# Side-chain swaps in a nanobody against a Bradyrhizobium protein

The target is a dinitrogenase iron-molybdenum cofactor biosynthesis domain-containing protein from Bradyrhizobium.

Target sequence: MKIDSTTFGTITIDGKTYEHDVVVRLSGEIVKRKKKLSKKLHGTSHVLSEDEARFLFERGCDQVVIGSGQMGNVHLSPEAEAYFERKGCEVLLKPTPEAIQMFNRSRARRIGLFHVTC

Starting nanobody: QVQLQESGGGSVQAGGSLTLSCAASGYTNGPYVDGWFRQAPGKENEGVAAILNDLGLPTYADSVKGRFTISRDNAKDTVYLRMNSLKPEDTAIYYCASTFLNSRSGKYTLYWGQGTQVTVSS

The predicted pose of the binder on its target:
Amino acid sequence: MKIDSTTFGTITIDGKTYEHDVVVRLSGEIVKRKKKLSKKLHGTSHVLSEDEARFLFERGCDQVVIGSGQMGNVHLSPEAEAYFERKGCEVLLKPTPEAIQMFNRSRARRIGLFHVTC
Amino acid sequence: QVQLQESGGGSVQAGGSLTLSCAASGYTNGPYVDGWFRQAPGKENEGVAAILNDLGLPTYADSVKGRFTISRDNAKDTVYLRMNSLKPEDTAIYYCASTFLNSRSGKYTLYWGQGTQVTVSS
Repeated sequence: MKIDSTTFGTITIDGKTYEHDVVVRLSGEIVKRKKKLSKKLHGTSHVLSEDEARFLFERGCDQVVIGSGQMGNVHLSPEAEAYFERKGCEVLLKPTPEAIQMFNRSRARRIGLFHVTC
Repeated sequence: QVQLQESGGGSVQAGGSLTLSCAASGYTNGPYVDGWFRQAPGKENEGVAAILNDLGLPTYADSVKGRFTISRDNAKDTVYLRMNSLKPEDTAIYYCASTFLNSRSGKYTLYWGQGTQVTVSS
């Protein structure tokens, strides 16, 4: 599976273009990001909540790659950071154009979260 | 404090060109990302272009790809948006934006300019 490209508002994965934020599961399944889990607690999807971190995490995950948007403005709340630490899951957080390159090159058992609108 | 100031807006006929500039000051470390956003009347703010300064890697909205070019002159602390083949639907207030690392908090902060009007008539 390969993340092909991103534009403002889009990400293309295995030749299919998504017009929203996505999660790439360990299996390679593509699902829609559950932004409300962060918006409910923090008032914005740019601060990733613990609840959203719990949604993202999968047993056996070594690494979560987070595309923080084209402007690089998504970050983890302290609670989300602590959650991944407790799970032994390494967080790699970069602006989305760079994060997709990291995801493609990684050999770890990884999941992805890609913010594409900012 | 970081300050961003746009210039270069104006009126042009469809098919014309404009170049927007955004001068940045008030920082000790350069921006991590520079970008341009726009807001047309009655529309939500939308991203137009961004450039990752470490990589020199630009990203565009599909609606402007092939027509607009973002670039940065590090010596002048200025980011540009060259807009070619302008269409009436490009009419909007254009804002520059820059993301900086706050070394004290370790967080990235997004700063905005005041905006400059671009009007494209048919």

The target site combines loop residues (Phe8, Gln70 to Asn73, His75, Pro95, Cys118), strand residues (Thr6, Thr7, Lys94) and a helix (Pro97, Glu98, Gln101). All structures and binding outcomes here are computed predictions, not measurements. Nanobody numbering is sequential, and each trial modifies the current lead, initially the starting nanobody.

## Trial 1: L52E+T99V

Leu52 in CDR2 rests against target Pro95 and Pro97, while Thr99 in CDR3 hydrogen-bonds to the target Met71 backbone. The variant is a far poorer predicted binder. It docks differently, with Glu52 against target His46 and Val99 against target Phe8. Losing either the nonpolar contact or the hydrogen bond could be responsible.

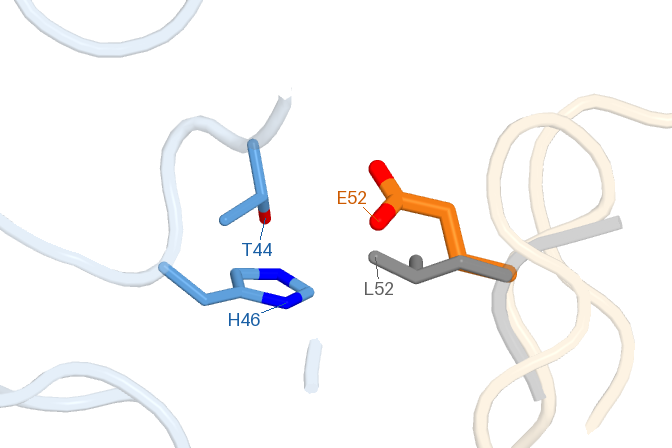
L52E near target Thr44 and His46, with the old binder laid onto the new pose (old side chain gray, new orange, target blue). Dashes in these pictures mark polar contacts in a single prediction; some don't hold up in repeat predictions, and the text doesn't count them.

## Trial 2: G35N+Y108V

Gly35 in CDR1 grazes target Met71, and Tyr108 in CDR3 grazes target Gly72. Together the swaps give a much poorer predicted binder. It has no reliable placement, and their effects cannot be separated.

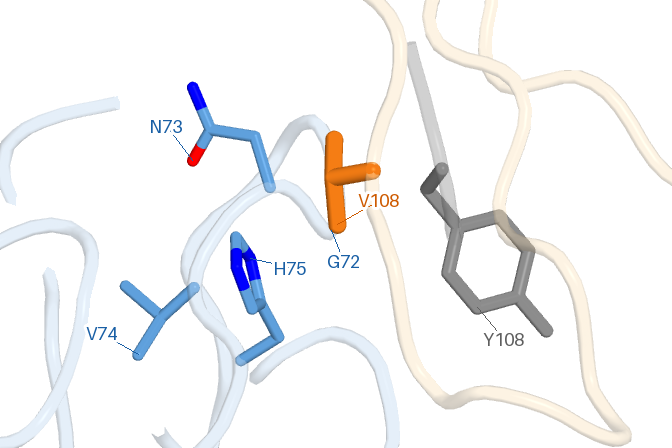
Y108V overlaid on the earlier pose, near target Gly72, Asn73 and His75.

## Trial 3: L52E+N102S

Leu52 again gives up its place beside the target prolines, and Asn102 in CDR3 has no consistent target contact. This is a far poorer predicted binder, without a dependable pose. Glu52 is the likelier cause, since it would put negative charge near target Glu98.

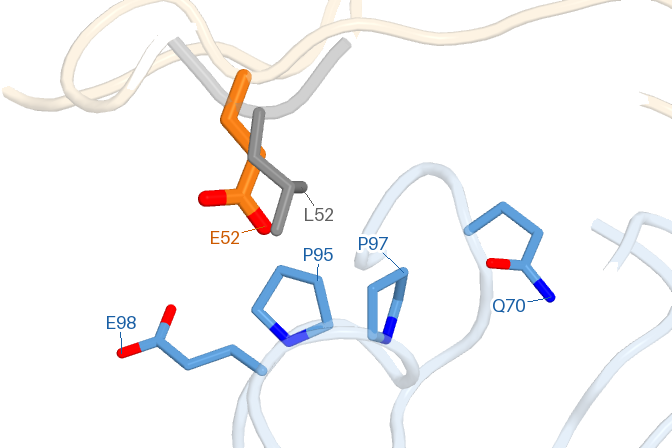
L52E overlaid on the earlier pose, near target Pro95, Pro97 and Glu98.

## Trial 4: G35E

Gly35, at the edge of target Met71, now changes alone. A much poorer predicted binder results, and its docking is uncertain. Glutamate probably brings both bulk and charge into a tight, nonpolar space.

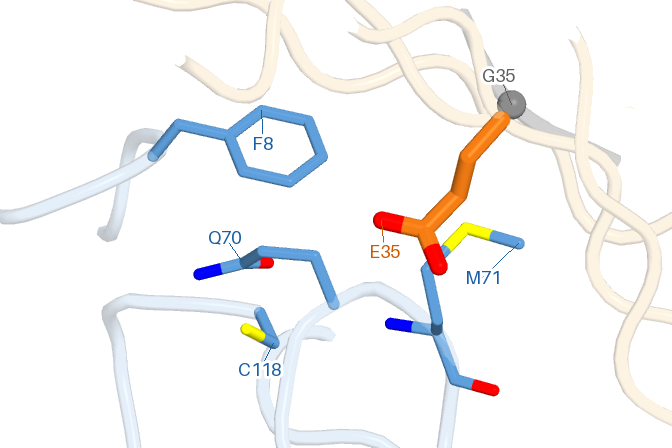
G35E overlaid on the earlier pose, near target Phe8, Met71 and Cys118.

## Trial 5: L55F+K107D

Leu55 in CDR2 leans on target Glu98, and Lys107 in CDR3 on target His75. The pair makes a far poorer predicted binder. No credible complex emerges to distinguish the larger ring from the charge reversal.

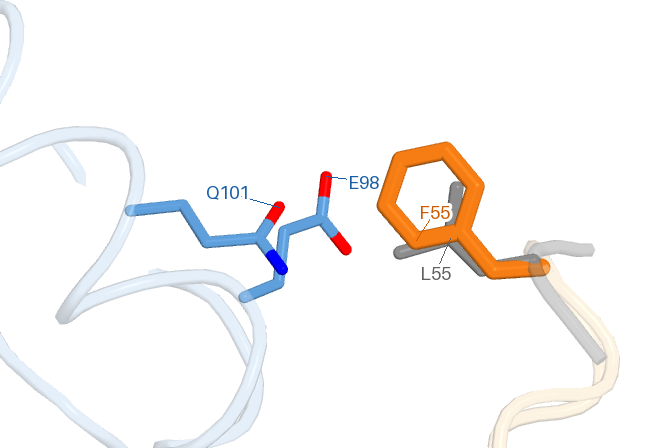
L55F overlaid on the earlier pose, near target Glu98 and Gln101.

## Trial 6: G35L

Gly35, which just reaches target Met71, takes a nonpolar side chain. The variant is a much poorer predicted binder, with no settled pose. Since leucine fares like glutamate, lack of room seems a better explanation than charge.

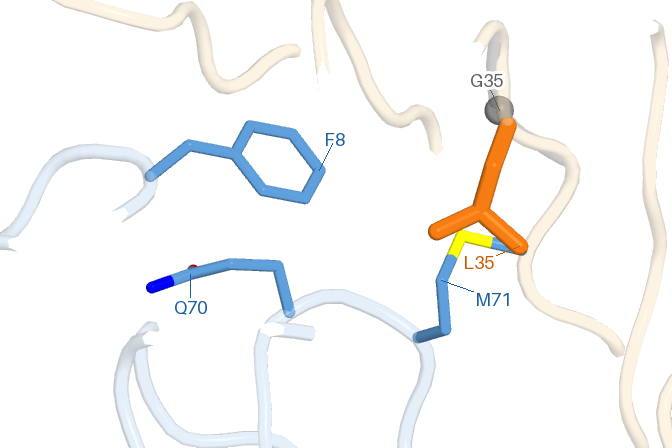
G35L overlaid on the earlier pose, near target Phe8, Gln70 and Met71.

## Trial 7: V33I+K107D

Val33 in CDR1 contacts target Met71, and Lys107 contacts target His75. The result is a far poorer predicted binder that cannot be placed reliably. Suspicion falls on Asp107, shared with trial 5, though it is never tested alone.

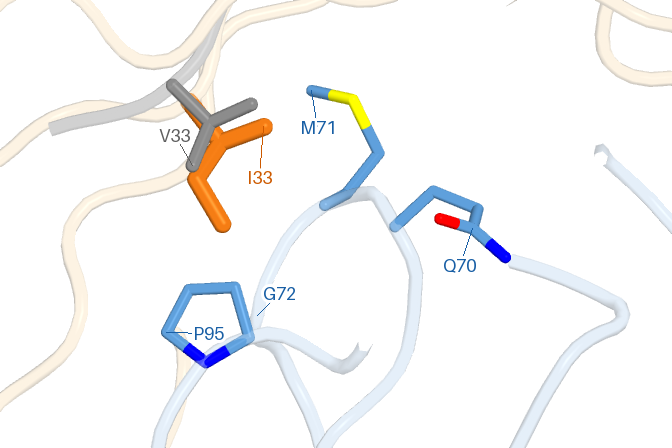
V33I overlaid on the earlier pose, near target Met71, Gly72 and Pro95.

## Trial 8: D34G+G35L

Asp34 and Gly35, neighbours in CDR1, both brush target Met71. This variant is a much poorer predicted binder, and its orientation is unresolved. Removing the adjacent side chain does not rescue Leu35.

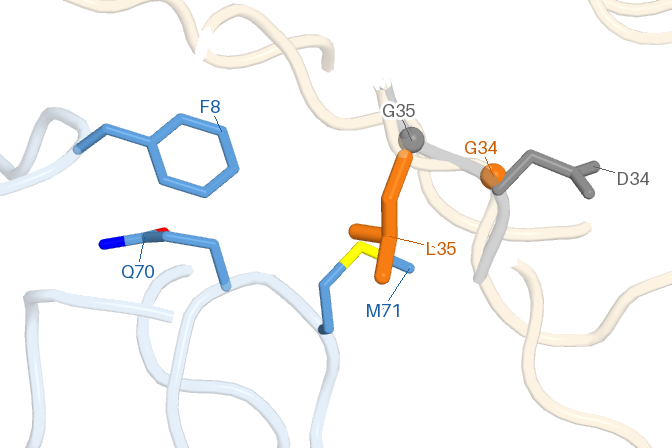
D34G+G35L overlaid on the earlier pose, near target Phe8, Gln70 and Met71.

## Trial 9: V33R

Val33 sits against target Met71. With arginine there, predicted binding is about unchanged, and the lead stays. Arg33 keeps that contact, hydrogen-bonds to the target Gln70 backbone and forms a salt bridge with target Glu98. However, the pose shifts and binder Tyr32 and Leu52 leave target Pro95, which may cancel the gains.

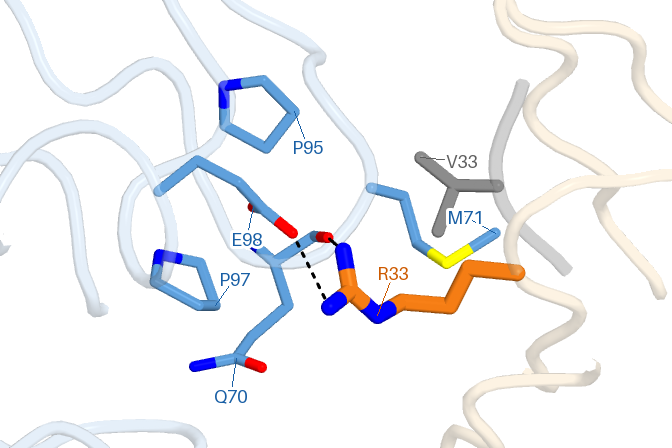
V33R among target Gln70, Met71, Pro95 and Glu98.

## Trial 10: T99Q

Thr99 hydrogen-bonds to the target Met71 backbone. The variant is a comparable predicted binder and is not carried forward. Gln99 preserves the bond and adds one to target Asn73, suggesting that the position accepts another hydrogen-bond donor but gains little from extra reach.

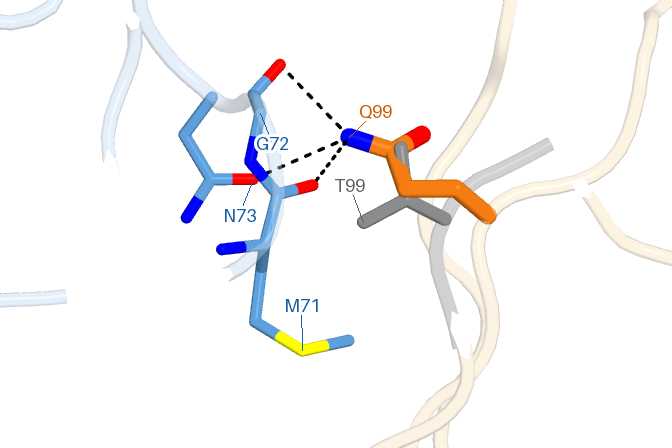
T99Q beside target Met71, Gly72 and Asn73.

## Trial 11: D34L+L52E

Asp34 lightly touches target Met71, and Leu52 covers target Pro95 and Pro97. The combination is a far poorer predicted binder, lacking a trustworthy pose. Glu52 has now accompanied a large decline with each of its partners, which implicates it without isolating it.

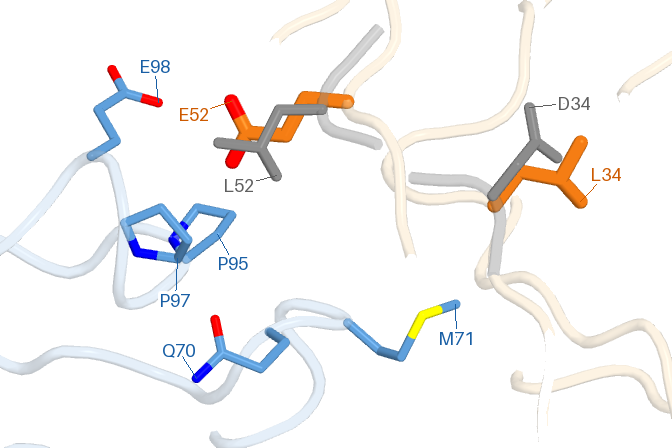
D34L+L52E overlaid on the earlier pose, near target Met71, Pro95, Pro97 and Glu98.

## Trial 12: D34T+L110M

Asp34 skims target Met71, while Leu110 in CDR3 presses against it. The variant is a better predicted binder and becomes the current lead. Thr34 and Met110 make essentially the same contacts, so these do not explain the gain. Removing a charge near nonpolar Met71 may help, as may methionine's flexibility.

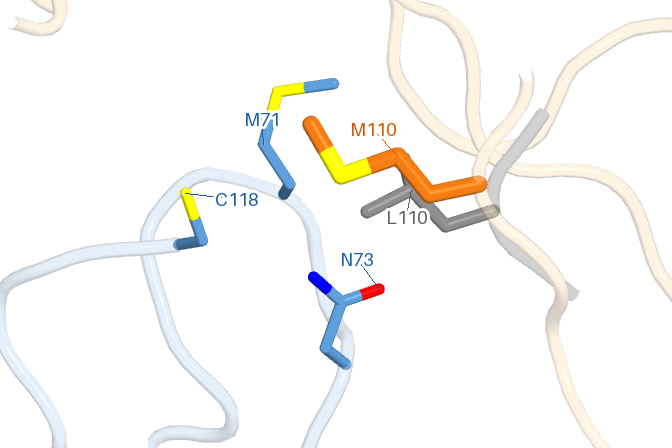
L110M near target Met71, Asn73 and Cys118.

## Trial 13: D54E

Asp54 in CDR2 has no lasting contact with the target. Lengthening it gives an equivalent predicted binder, and the lead is retained. Glu54 keeps the same charge and also finds no steady partner.

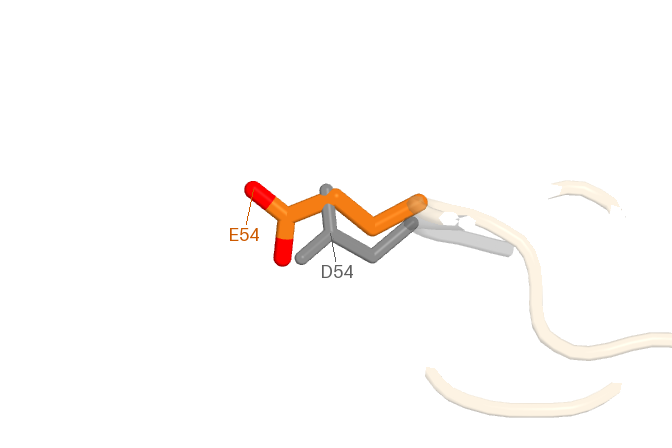
D54E, with no target residue close enough to draw.

## Trial 14: L55E+L57D

Leu55 and Leu57 in CDR2 lie against target Glu98 and Pro97, respectively. The swaps yield a much poorer predicted binder, with no convincing docking. The acids probably remove nonpolar cover from the target helix and repel its Glu98.

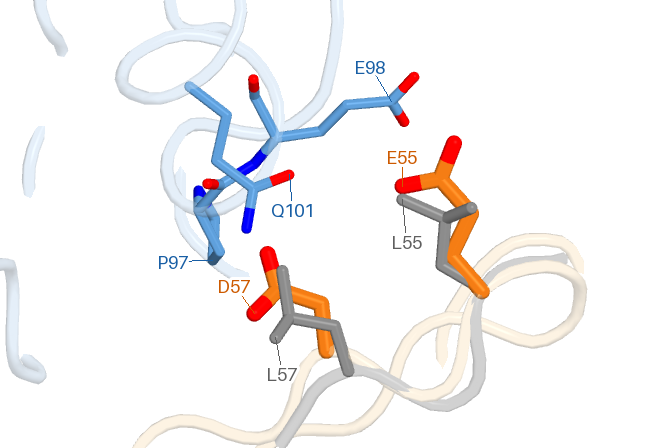
L55E+L57D overlaid on the earlier pose, near target Pro97, Glu98 and Gln101.

## Trial 15: T59I+T99I

Thr59 in CDR2 touches target Thr7, and Thr99 bonds to the target Met71 backbone. This is a far poorer predicted binder. Ile59 spreads across target Thr6, Thr7, Gln70 and Pro97, but Ile99 meets Met71 without a hydrogen bond, and binder Lys107 leaves target His75. The missing bond is a plausible cause, consistent with the valine and glutamine trials.

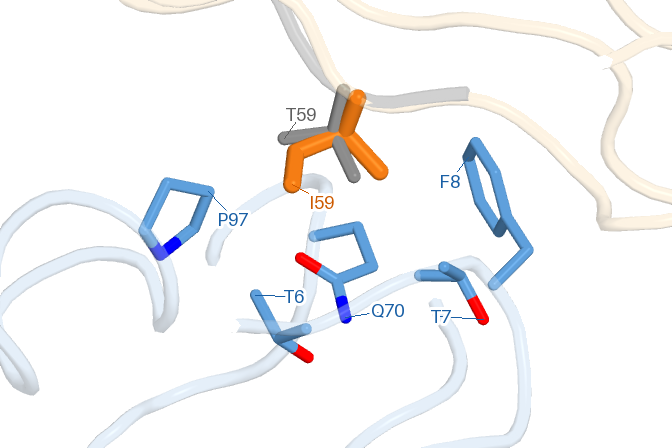
T59I among target Thr6, Thr7, Gln70 and Pro97.

## Trial 16: A50T+L57F

Ala50 in CDR2 meets target Phe8, and Leu57 meets target Pro97. Enlarging both makes a poorer predicted binder. Thr50 additionally reaches target Gln70 and Phe57 stays on Pro97, but binder Leu52 loses Pro97 and binder Thr59 moves onto it from target Thr7. The added bulk may disturb how CDR2 sits.

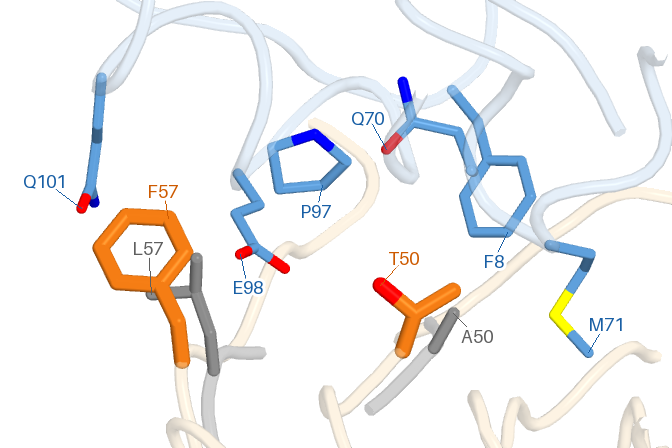
A50T+L57F near target Phe8, Gln70 and Pro97.

## Trial 17: L52T

Leu52 lies across target Pro95 and Pro97. Threonine gives a better predicted binder, which takes over as the current lead. Thr52 retains Pro95 and hydrogen-bonds to target Glu98, as does the binder Leu55 backbone. Binder Asp54 gains a salt bridge with target Lys94, although it also approaches the like-charged Glu98. A small hydroxyl side chain probably lets the loop settle closer and satisfies an acid that glutamate would repel.

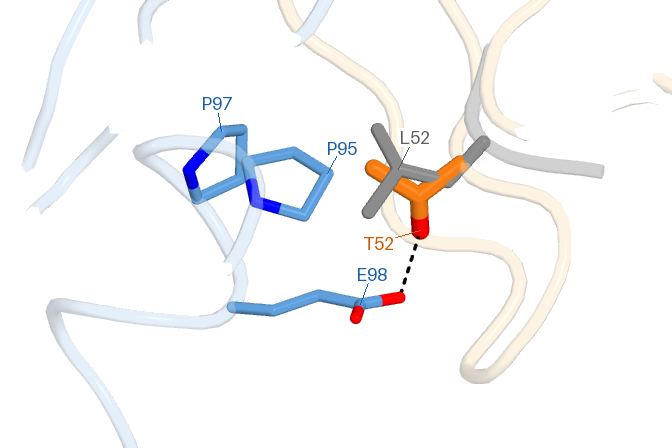
L52T beside target Pro95, Pro97 and Glu98.

## Trial 18: L57V+A97R

Leu57 now spans target Pro97, Glu98 and Gln101, while binder Ala97 in CDR3 grazes target Met71. The variant is a much poorer predicted binder. Val57 no longer reaches Gln101. Arg97 contacts Met71 and hydrogen-bonds to target Asn73, but framework Phe37 loses target Phe8 and Cys118. Arginine may wedge this patch open, though the shorter Val57 could also contribute.

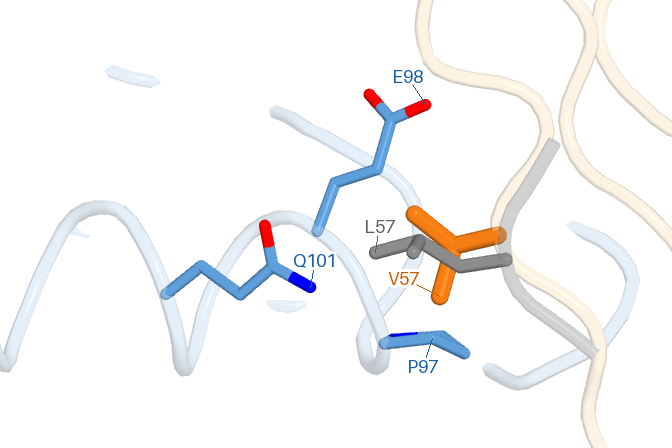
L57V beside target Pro97, Glu98 and Gln101.

## Trial 19: K107I+Y108P

Lys107 rests on target His75, and Tyr108 brushes target Gly72 and Asn73. The pair gives a better predicted binder and becomes the current lead. Ile107 keeps His75, and Pro108 fits against Asn73 and His75. Proline may stiffen CDR3 while isoleucine offers the histidine ring a nonpolar surface, but neither can be credited alone.

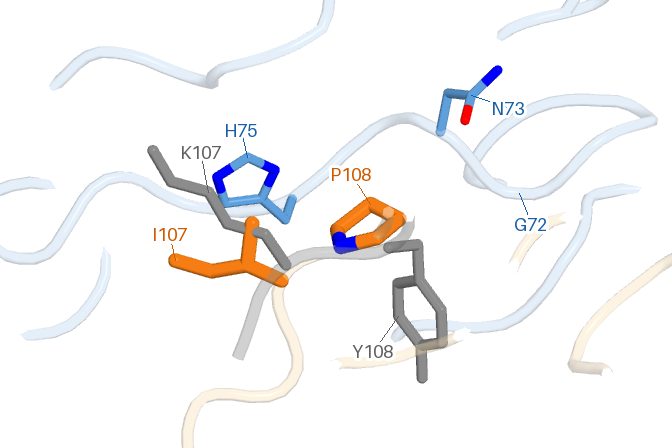
K107I+Y108P beside target Gly72, Asn73 and His75.

## The final design

The best design carries D34T+L52T+K107I+Y108P+L110M. It is a far better predicted binder than the start, and its interface is modelled with confidence.

Final nanobody: QVQLQESGGGSVQAGGSLTLSCAASGYTNGPYVTGWFRQAPGKENEGVAAITNDLGLPTYADSVKGRFTISRDNAKDTVYLRMNSLKPEDTAIYYCASTFLNSRSGIPTMYWGQGTQVTVSS

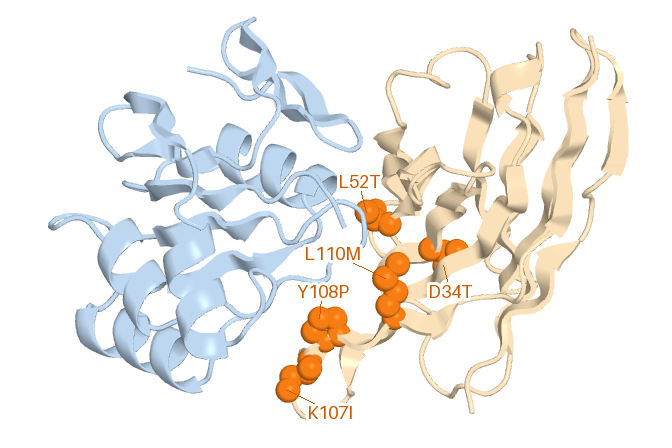
The final complex, with the target pale blue, the binder pale orange and the changed side chains as orange spheres.

## What this target favors

The predictions favor close nonpolar contact around target Met71 and Phe8, supplied by binder Val33, Phe37, Ala50 and Met110. They also favor glycine at binder position 35 and a hydrogen-bond donor at 99, threonine or glutamine, for the Met71 backbone.

At the target helix, the preferred arrangement is a small hydroxyl at binder position 52 bonding to Glu98, with leucines at 55 and 57 covering the surface. Binder Asp54 pairs with target Lys94. Near target Asn73 and His75, the predictions favor binder Ile107 and Pro108 together.

The clearest thing to avoid is a side chain at binder position 35. Acids at 52, 55, 57 or 107, nonpolar residues at 99 and arginine at 97 also appear unfavorable, though each was tested only alongside another swap. Added hydrogen bonds or salt bridges do not by themselves ensure better predicted binding, particularly when existing contacts are displaced.